Mutations in a helical minibinder against a grass cystatin domain

The site on this cystatin domain-containing protein from the grasses (Poaceae) posed a problem of mixed chemistry. One helix placed charged and hydrophobic side chains side by side, and nearby loops offered both nonpolar surface and polar backbone. A binder covering such a site has to make up for the water it strips from the polar groups.

Target sequence: MASPPPPTASPPPPSPPPPTASPPPPPSPPAWTPVTDVNDPTILQVGQFAVRIYALSTRQLKMSFLNVVSGVTQPYNGGYNYRLVITVSGGKKAQYDAYVWGILGTMSWQLLSFTPH

Starting minibinder, 93 residues: SKKKRKRLKKRIKKLDKKIDKVVAKIEKQIKNIFNMSDTELTRLYIRYEKVMARLDKLMKEVGDEDEEKVLEIKVEFMEALLKFNKEANERNQ

Backbone model:
């Protein structure tokens, strides 16, 4: 008497991965690293760039960059994202949050946002 | 004073001519940007930032009567620098 049940056939092909979530999630973005030296030349250049773009685009041409109060950086897309709290003169407010993407060692930086702090 | 304002107007006119030359040079360099090293681009940016610092300093010294002219010079220069920056970014893409 055949006690074991016969194998019914080769197992079916593996189940498809879970629906719509089959691709693994993308890696988490790199963490944001605090700026330890707000007087670092690169950090100051980013702040200056942000004010120049914002001043031109809003016609607030008396606005001048003074210093960086604090910030964080994140590697992104071959360069870095910067989120800086900066102090300006000649603006409607004294402090702004500047969000910039740029590639170190180049002149290629983009102002992503610039809002009162 | 009338004497101080006359000196400032001379400085503004001299700076305006200098900025015209620098803008023309920037536009020429944009045409040659694919032949420039990253070191050359960085050195030029630092030099142009120094020129902008002189312009910003003059902005703080002028009175209301001359402010509009200095702003016009600043806008011309800023637009040239931003174009240079855009083209450098696109070269590196």
């Amino acid at each position: 008497m055949a006690s074991p049940p016969p194998p019914t056939a080769s197992p079916p092909p593996p189940s498809p991965p879970p629906p719509t979530a089959s691709p693994p999630p993308p890696p988490s973005p790199p963490a944001w690293t605090p700026v330890t030296d707000v007087n670092d030349p690169t950090i100051l250049q980013v702040g200056q760039f942000a004010v120049r773009i914002y001043a031109l685009s809003t016609r607030q041409l008396k606005m001048s960059f003074l210093n960086v109060v604090s910030g964080v950086t994140q590697p992104y897309n071959g360069g870095y994202n910067y989120r800086l709290v900066i102090t300006v003169s000649g603006g409607k407010k004294a402090q702004y949050d500047a969000y910039v993407w740029g590639i170190l060692g180049t002149m290629s930086w983009q102002l992503l946002s610039f809002t009162p702090h | 004073s009338k004497k101080k304002r006359k000196r400032l107007k001379k400085r503004i006119k001299k700076l305006d001519k200098k900025i015209d030359k620098v803008v023309a040079k920037i536009e020429k360099q944009i045409k040659n940007i694919f032949n420039m090293s990253d070191t050359e681009l960085t050195r030029l940016y630092i030099r142009y930032e120094k020129v902008m610092a002189r312009l910003d300093k003059l902005m703080k010294e002028v009175g209301d009567e001359d402010e509009e002219k200095v702003l016009e010079i600043k806008v011309e220069f800023m637009e040239a620098l931003l174009k240079f920056n855009k083209e450098a970014n696109e070269r590196n893409q």

Structures and binding effects alike were computed with a model, not measured. Each variant was made from the best design so far, called the template, and compared with it.

The variant N85A/E90Y was predicted to bind worse than the starting design. In the binder's third helix, Asn85 had hydrogen-bonded to the backbone of target Met107 and Trp109 and rested against Met107 and Ser108, while binder Glu90 had no lasting contact. The model could not place the variant reliably. Alanine's side chain cannot form those hydrogen bonds, a plausible cause, although the tyrosine was not tested separately.

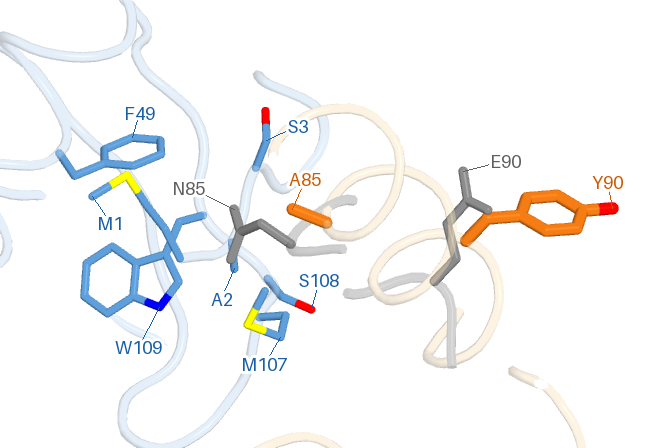
N85A/E90Y with target residues including Met107, Ser108 and Trp109, drawn with old side chains gray, new ones orange and target residues blue. The close-ups each come from a single predicted structure, whose polar contacts are dashed; a bond that most other predictions lack is treated as absent in the text.

M59K/V75I was also less likely to bind, by the model. Met59, in the binder's second helix, had only grazed target Leu61 and Lys62, whereas Val75 in the third helix had sat against target Leu56 and Leu61. No dependable binding geometry emerged. The new lysine may have repelled target Lys62, or isoleucine may have crowded the leucines.

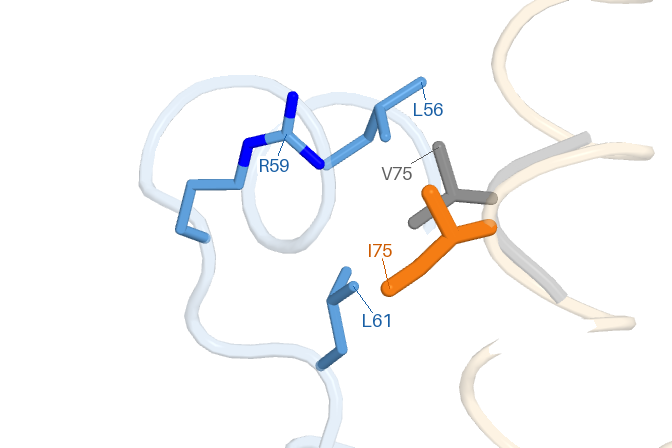
V75I with target Leu56, Arg59 and Leu61.

L71E/M78L was predicted to bind far more tightly and became the template. Both positions, in the binder's third helix, kept their partners: Glu71 lay against target Leu61 as leucine had, and Leu78 took over methionine's contacts with target Arg52 and Leu56. The contacts therefore did not explain the gain. Leucine has less flexibility to lose than methionine, and glutamate may suit this basic part of the target, but neither mutation could be credited alone.

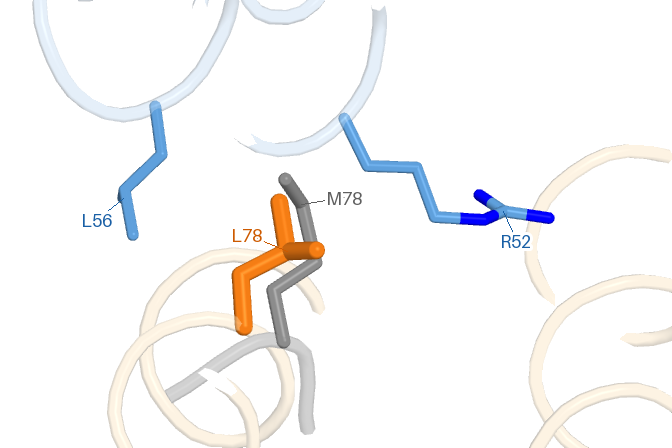
M78L with target Arg52 and Leu56.

Y45E/E49K was predicted to destabilize the complex greatly. In the binder's second helix, Tyr45 had leaned on target Met107, and Glu49 had formed a salt bridge with target Arg52. The variant's position on the target was uncertain. It replaced an aromatic ring with a charge beside methionine and offered the arginine a like charge, and either could have been costly.

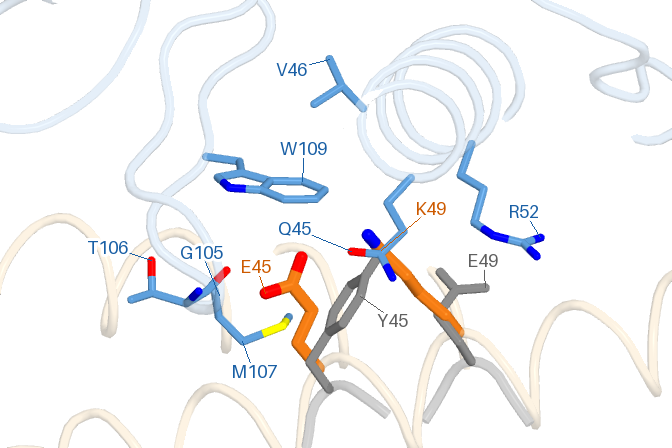
Y45E/E49K laid onto the template's pose, with target residues including Arg52, Met107 and Trp109.

With A53L/V75T, the design was predicted to bind more weakly. Binder Ala53 had been at the fringe of target Arg52, and leucine made only glancing contact with that residue and target Gln48. Binder Val75 had rested firmly against target Leu61, whereas threonine merely brushed Leu56, Arg59 and Leu61. Threonine resembles valine in shape but swaps a methyl for a hydroxyl, which probably suited this leucine patch less well.

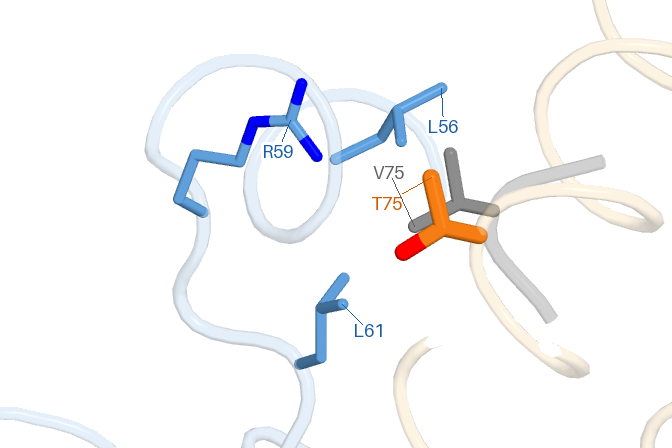
V75T with target Leu56, Arg59 and Leu61.

The single mutation L82Y was predicted to be harmful. Leu82, in the binder's third helix, had contacted target Leu56, and tyrosine met target Ile53 instead. The exchange suggested that a long, flat side chain with a polar tip fitted this face of the target helix less well than leucine.

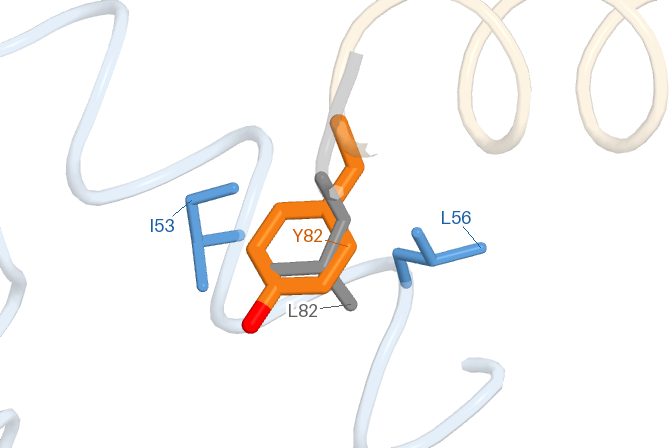
L82Y with target Ile53 and Leu56.

By the model, M52Q/A53W was much less likely to bind. Binder Met52 had lain along target Arg52, which the neighboring binder Ala53 had scarcely reached. The model found no convincing arrangement for the variant. Glutamine may have given the arginine's hydrocarbon stem poorer cover, and tryptophan may have been too bulky beside it.

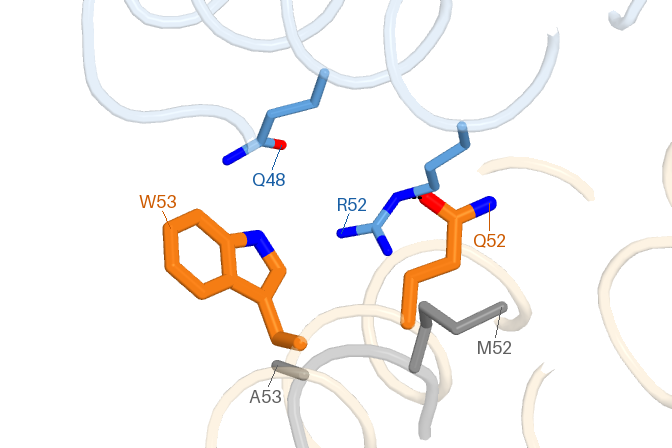
M52Q/A53W with target Gln48 and Arg52.

V75F/L78I was predicted to bind far worse. In the template, binder Val75 had met target Leu61, and binder Leu78 had met target Arg52 and Leu56. The new contacts could not be assigned with confidence. Both replacements were hydrophobic, so shape was the likelier problem: phenylalanine is much larger than valine, and isoleucine branches closer to the backbone than leucine.

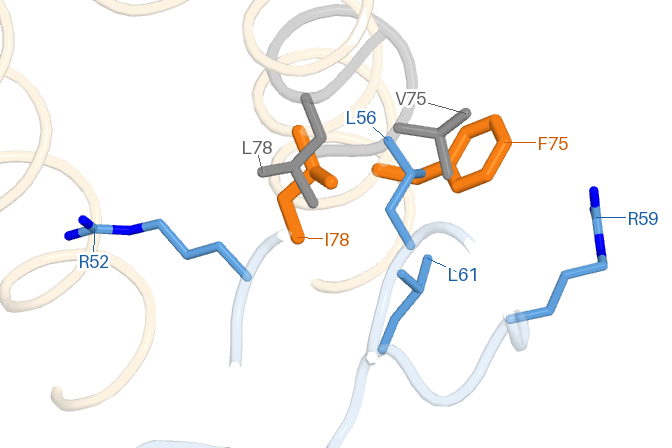
V75F/L78I with target Arg52, Leu56, Arg59 and Leu61.

For E49L/N89Q, the prediction was much weaker binding. Leucine could not replace the salt bridge from binder Glu49 to target Arg52. Asn89, near the end of the binder's third helix, had hydrogen-bonded to target Ser108 and the backbone of Trp109, and the longer glutamine may have overshot those partners. The modelled complex was too uncertain to show whether it did.

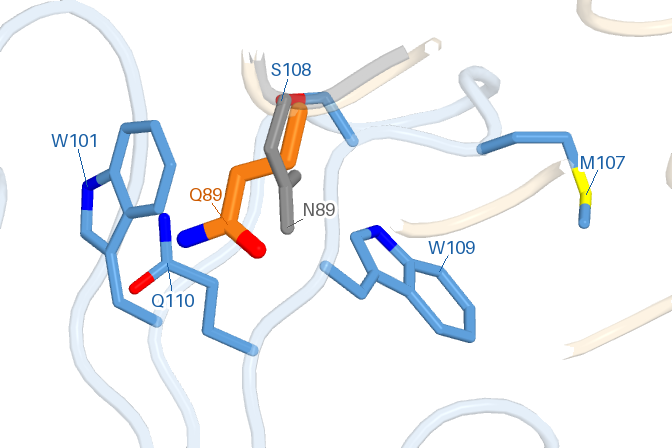
N89Q laid onto the template's pose, with target residues including Ser108 and Trp109.

D38N/T42Q was predicted to stabilize the complex, and both mutations were carried forward. These positions in the binder's second helix faced a target loop. Asn38 touched target Thr106 as aspartate had, while Gln42 lay against target Gly105 in place of threonine's hydrogen bond to that residue's backbone. A neutral amide at 38 may have been easier to shield from water, or glutamine's reach may have helped, but the contacts did not settle the cause.

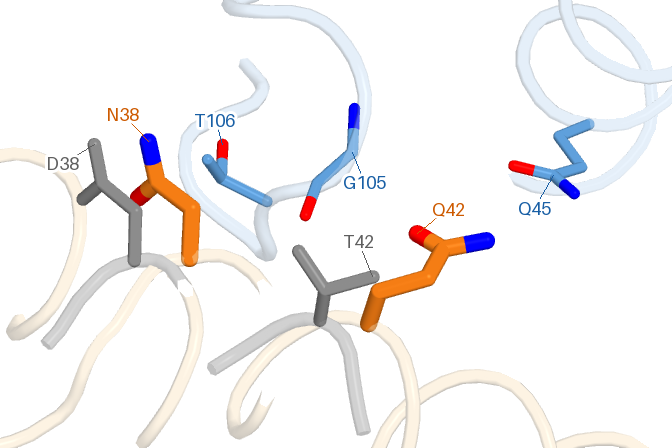
D38N/T42Q with target Gln45, Gly105 and Thr106.

K74L/N89T was predicted to be very harmful. Binder Lys74 had hydrogen-bonded to the backbone of target Leu61, despite lying near the positive target Arg52. Leucine removed both the like charge and the bond, and only skimmed Leu61. Binder Thr89 contacted target Trp101 and Ser108 but lacked asparagine's hydrogen bonds to Ser108 and Trp109. Elsewhere, binder Leu82 gained target Ile53, and binder Asn92 lost target Ile103. The missing hydrogen bonds plausibly outweighed any relief from repulsion.

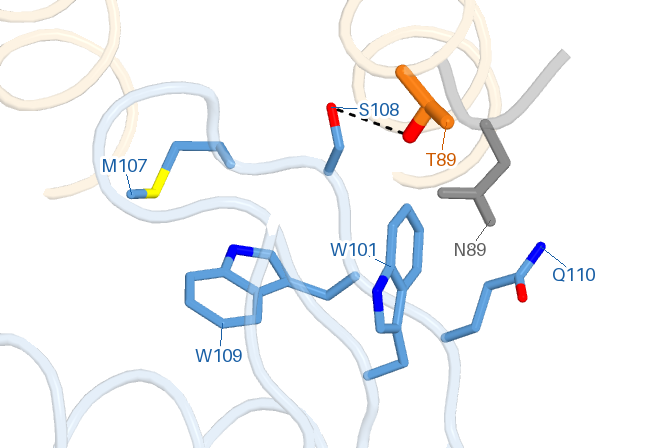
N89T with target residues including Trp101, Ser108 and Trp109.

N85Q was predicted to bind better and joined the template. Binder Gln85 kept asparagine's hydrogen bonds to the backbone of target Met107 and Trp109 and added packing against target Phe49 and Met107. The extra methylene apparently let the amide hold the backbone while covering more nonpolar surface. Other contacts shifted too: binder Gln42 reached target Met107, and binder Leu82 reached target Arg52 and Ile53. Binder Tyr45 and Phe84 parted from target Gln45 and Met107, respectively, and binder Asn89 lost its hydrogen bond to target Ser108.

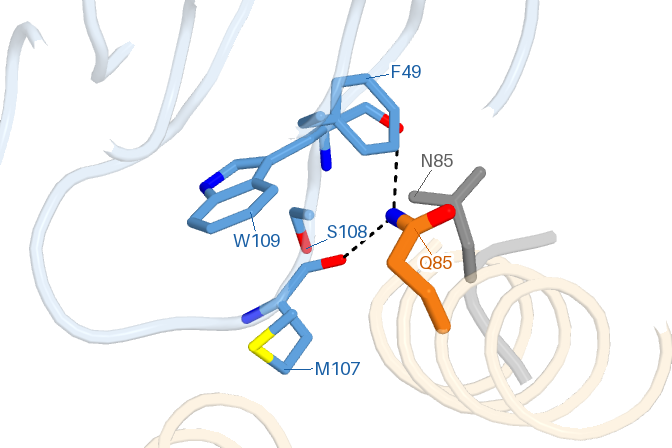
N85Q with target Phe49, Met107, Ser108 and Trp109.

T39K/A88I left the design far less likely to bind, by the model. Binder Thr39 had lightly touched target Gly105, and lysine found no consistent partner. Binder Ala88 had fitted against target Met107, but isoleucine made only faint contacts along that loop. Binder Gln85 also lost its packing against target Met107 and its bond to target Trp109, although binder Asn89 gained a bond to that backbone. The larger residue at 88 may have nudged the loop away.

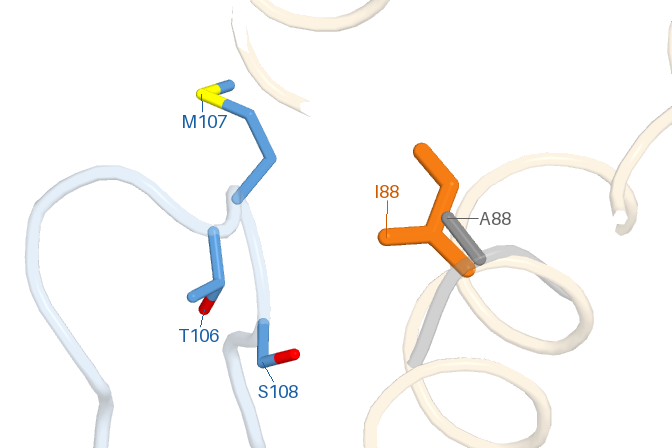
A88I with target Thr106, Met107 and Ser108.

V75L/L78M was predicted to bind much more weakly. Binder Leu75 lost valine's contact with target Leu61 and only grazed Leu56 and Arg59, while the restored binder Met78 still met target Arg52 and Leu56. Farther away, binder Gln85 lost its backbone hydrogen bonds, and binder Gln42 no longer reached target Met107. A poorer fit at one end of the interface seemed to have disturbed the other.

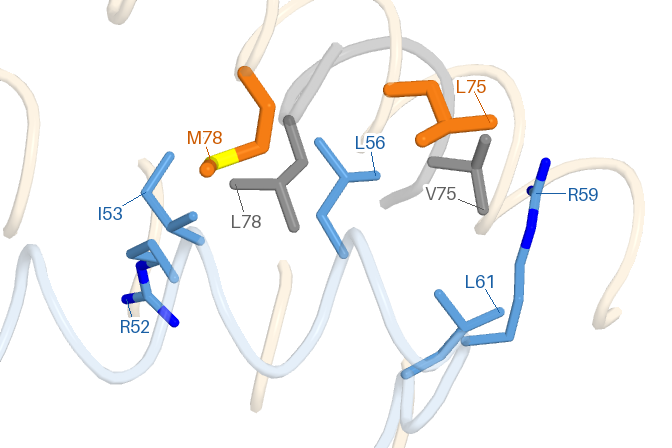
V75L/L78M with target residues including Arg52, Leu56, Arg59 and Leu61.

The model predicted that F34K/Y45F would strongly destabilize the complex. Position 34, in the binder's first helix, made no persistent target contact with either side chain. Binder Tyr45 had touched target Met107 and Trp109, and phenylalanine kept only Met107, while binder Asn92 gained contact with target Ser108. The hydroxyl may have helped seat the ring, or losing Phe34 may have unsettled the binder's own fold.

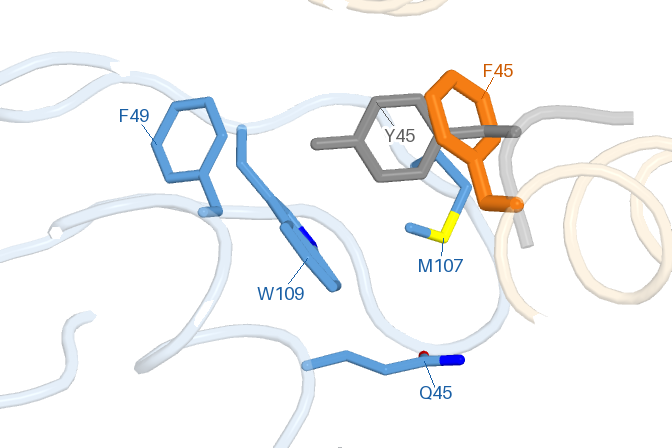
Y45F with target Gln45, Phe49, Met107 and Trp109.

E49N on its own was predicted to bind far worse. Binder Glu49 had lain against target Arg52 in a salt bridge, whereas the shorter, neutral asparagine hardly reached target Gln45 and Arg52. Binder Lys74 and Leu82 also lost their proximity to the arginine, and binder Gln85 lost its bond to target Trp109, although binder Asn89 regained one to target Ser108. Together with the paired variants carrying lysine or leucine here, this pointed to a need for glutamate's charge, and perhaps its length.

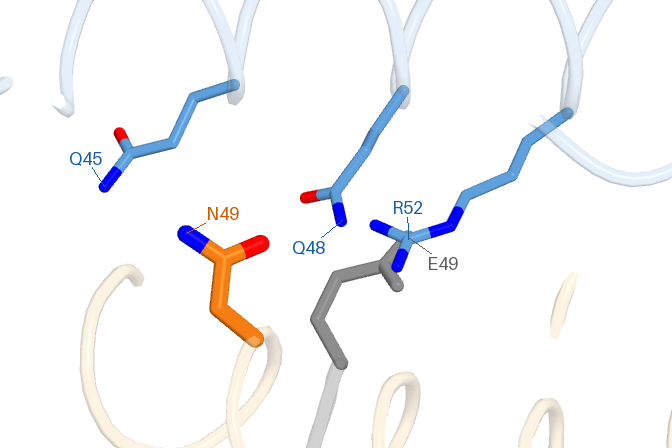
E49N with target Gln45, Gln48 and Arg52.

The best design overall carried D38N/T42Q/L71E/M78L/N85Q. It was predicted to bind far better than the starting design, and its interface was modelled with confidence.

Final sequence: SKKKRKRLKKRIKKLDKKIDKVVAKIEKQIKNIFNMSNTELQRLYIRYEKVMARLDKLMKEVGDEDEEKVEEIKVEFLEALLKFQKEANERNQ

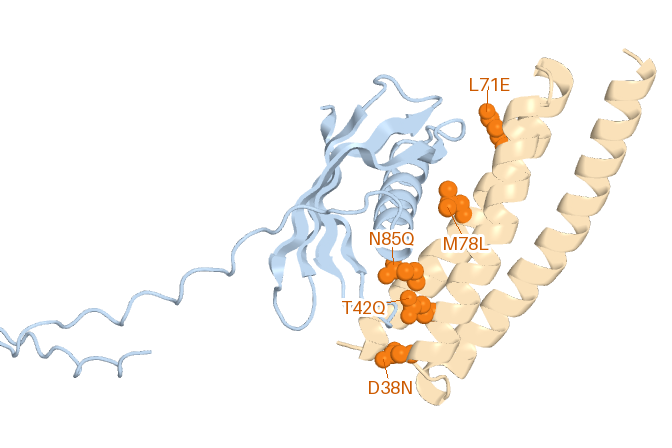
The final complex, with the target pale blue, the binder pale orange and the side chains changed by D38N/T42Q/L71E/M78L/N85Q as orange spheres.

The predictions favored a binder that surrounded target Arg52 with both acidic and nonpolar side chains. Binder Glu49 and Asp56 supplied salt bridges, while Met52, Leu78 and Leu82 supplied packing. Next to these, target Ile53, Leu56 and Leu61 were best served by modest aliphatic residues, namely binder Val75, Leu78 and Leu82. Binder Glu71 and Lys74 also met target Leu61, the lysine through a backbone hydrogen bond, and binder Glu67 paired with target Lys62.

Along target Gly105 to Trp109, the predictions favored neutral amides at binder positions 38, 42, 85, 89 and 92, with the clearest evidence for Gln85, which combined backbone hydrogen bonds with packing. Binder Tyr45 and the small Ala88 covered target Met107. The model argued most directly against removing the acid at binder position 49 or placing tyrosine at 82. Paired mutations also cautioned against replacing binder Tyr45, Val75 or Asn89, adding bulk at 53 or 88, and giving up the hydrogen bonds from 74 and 85 to the target backbone.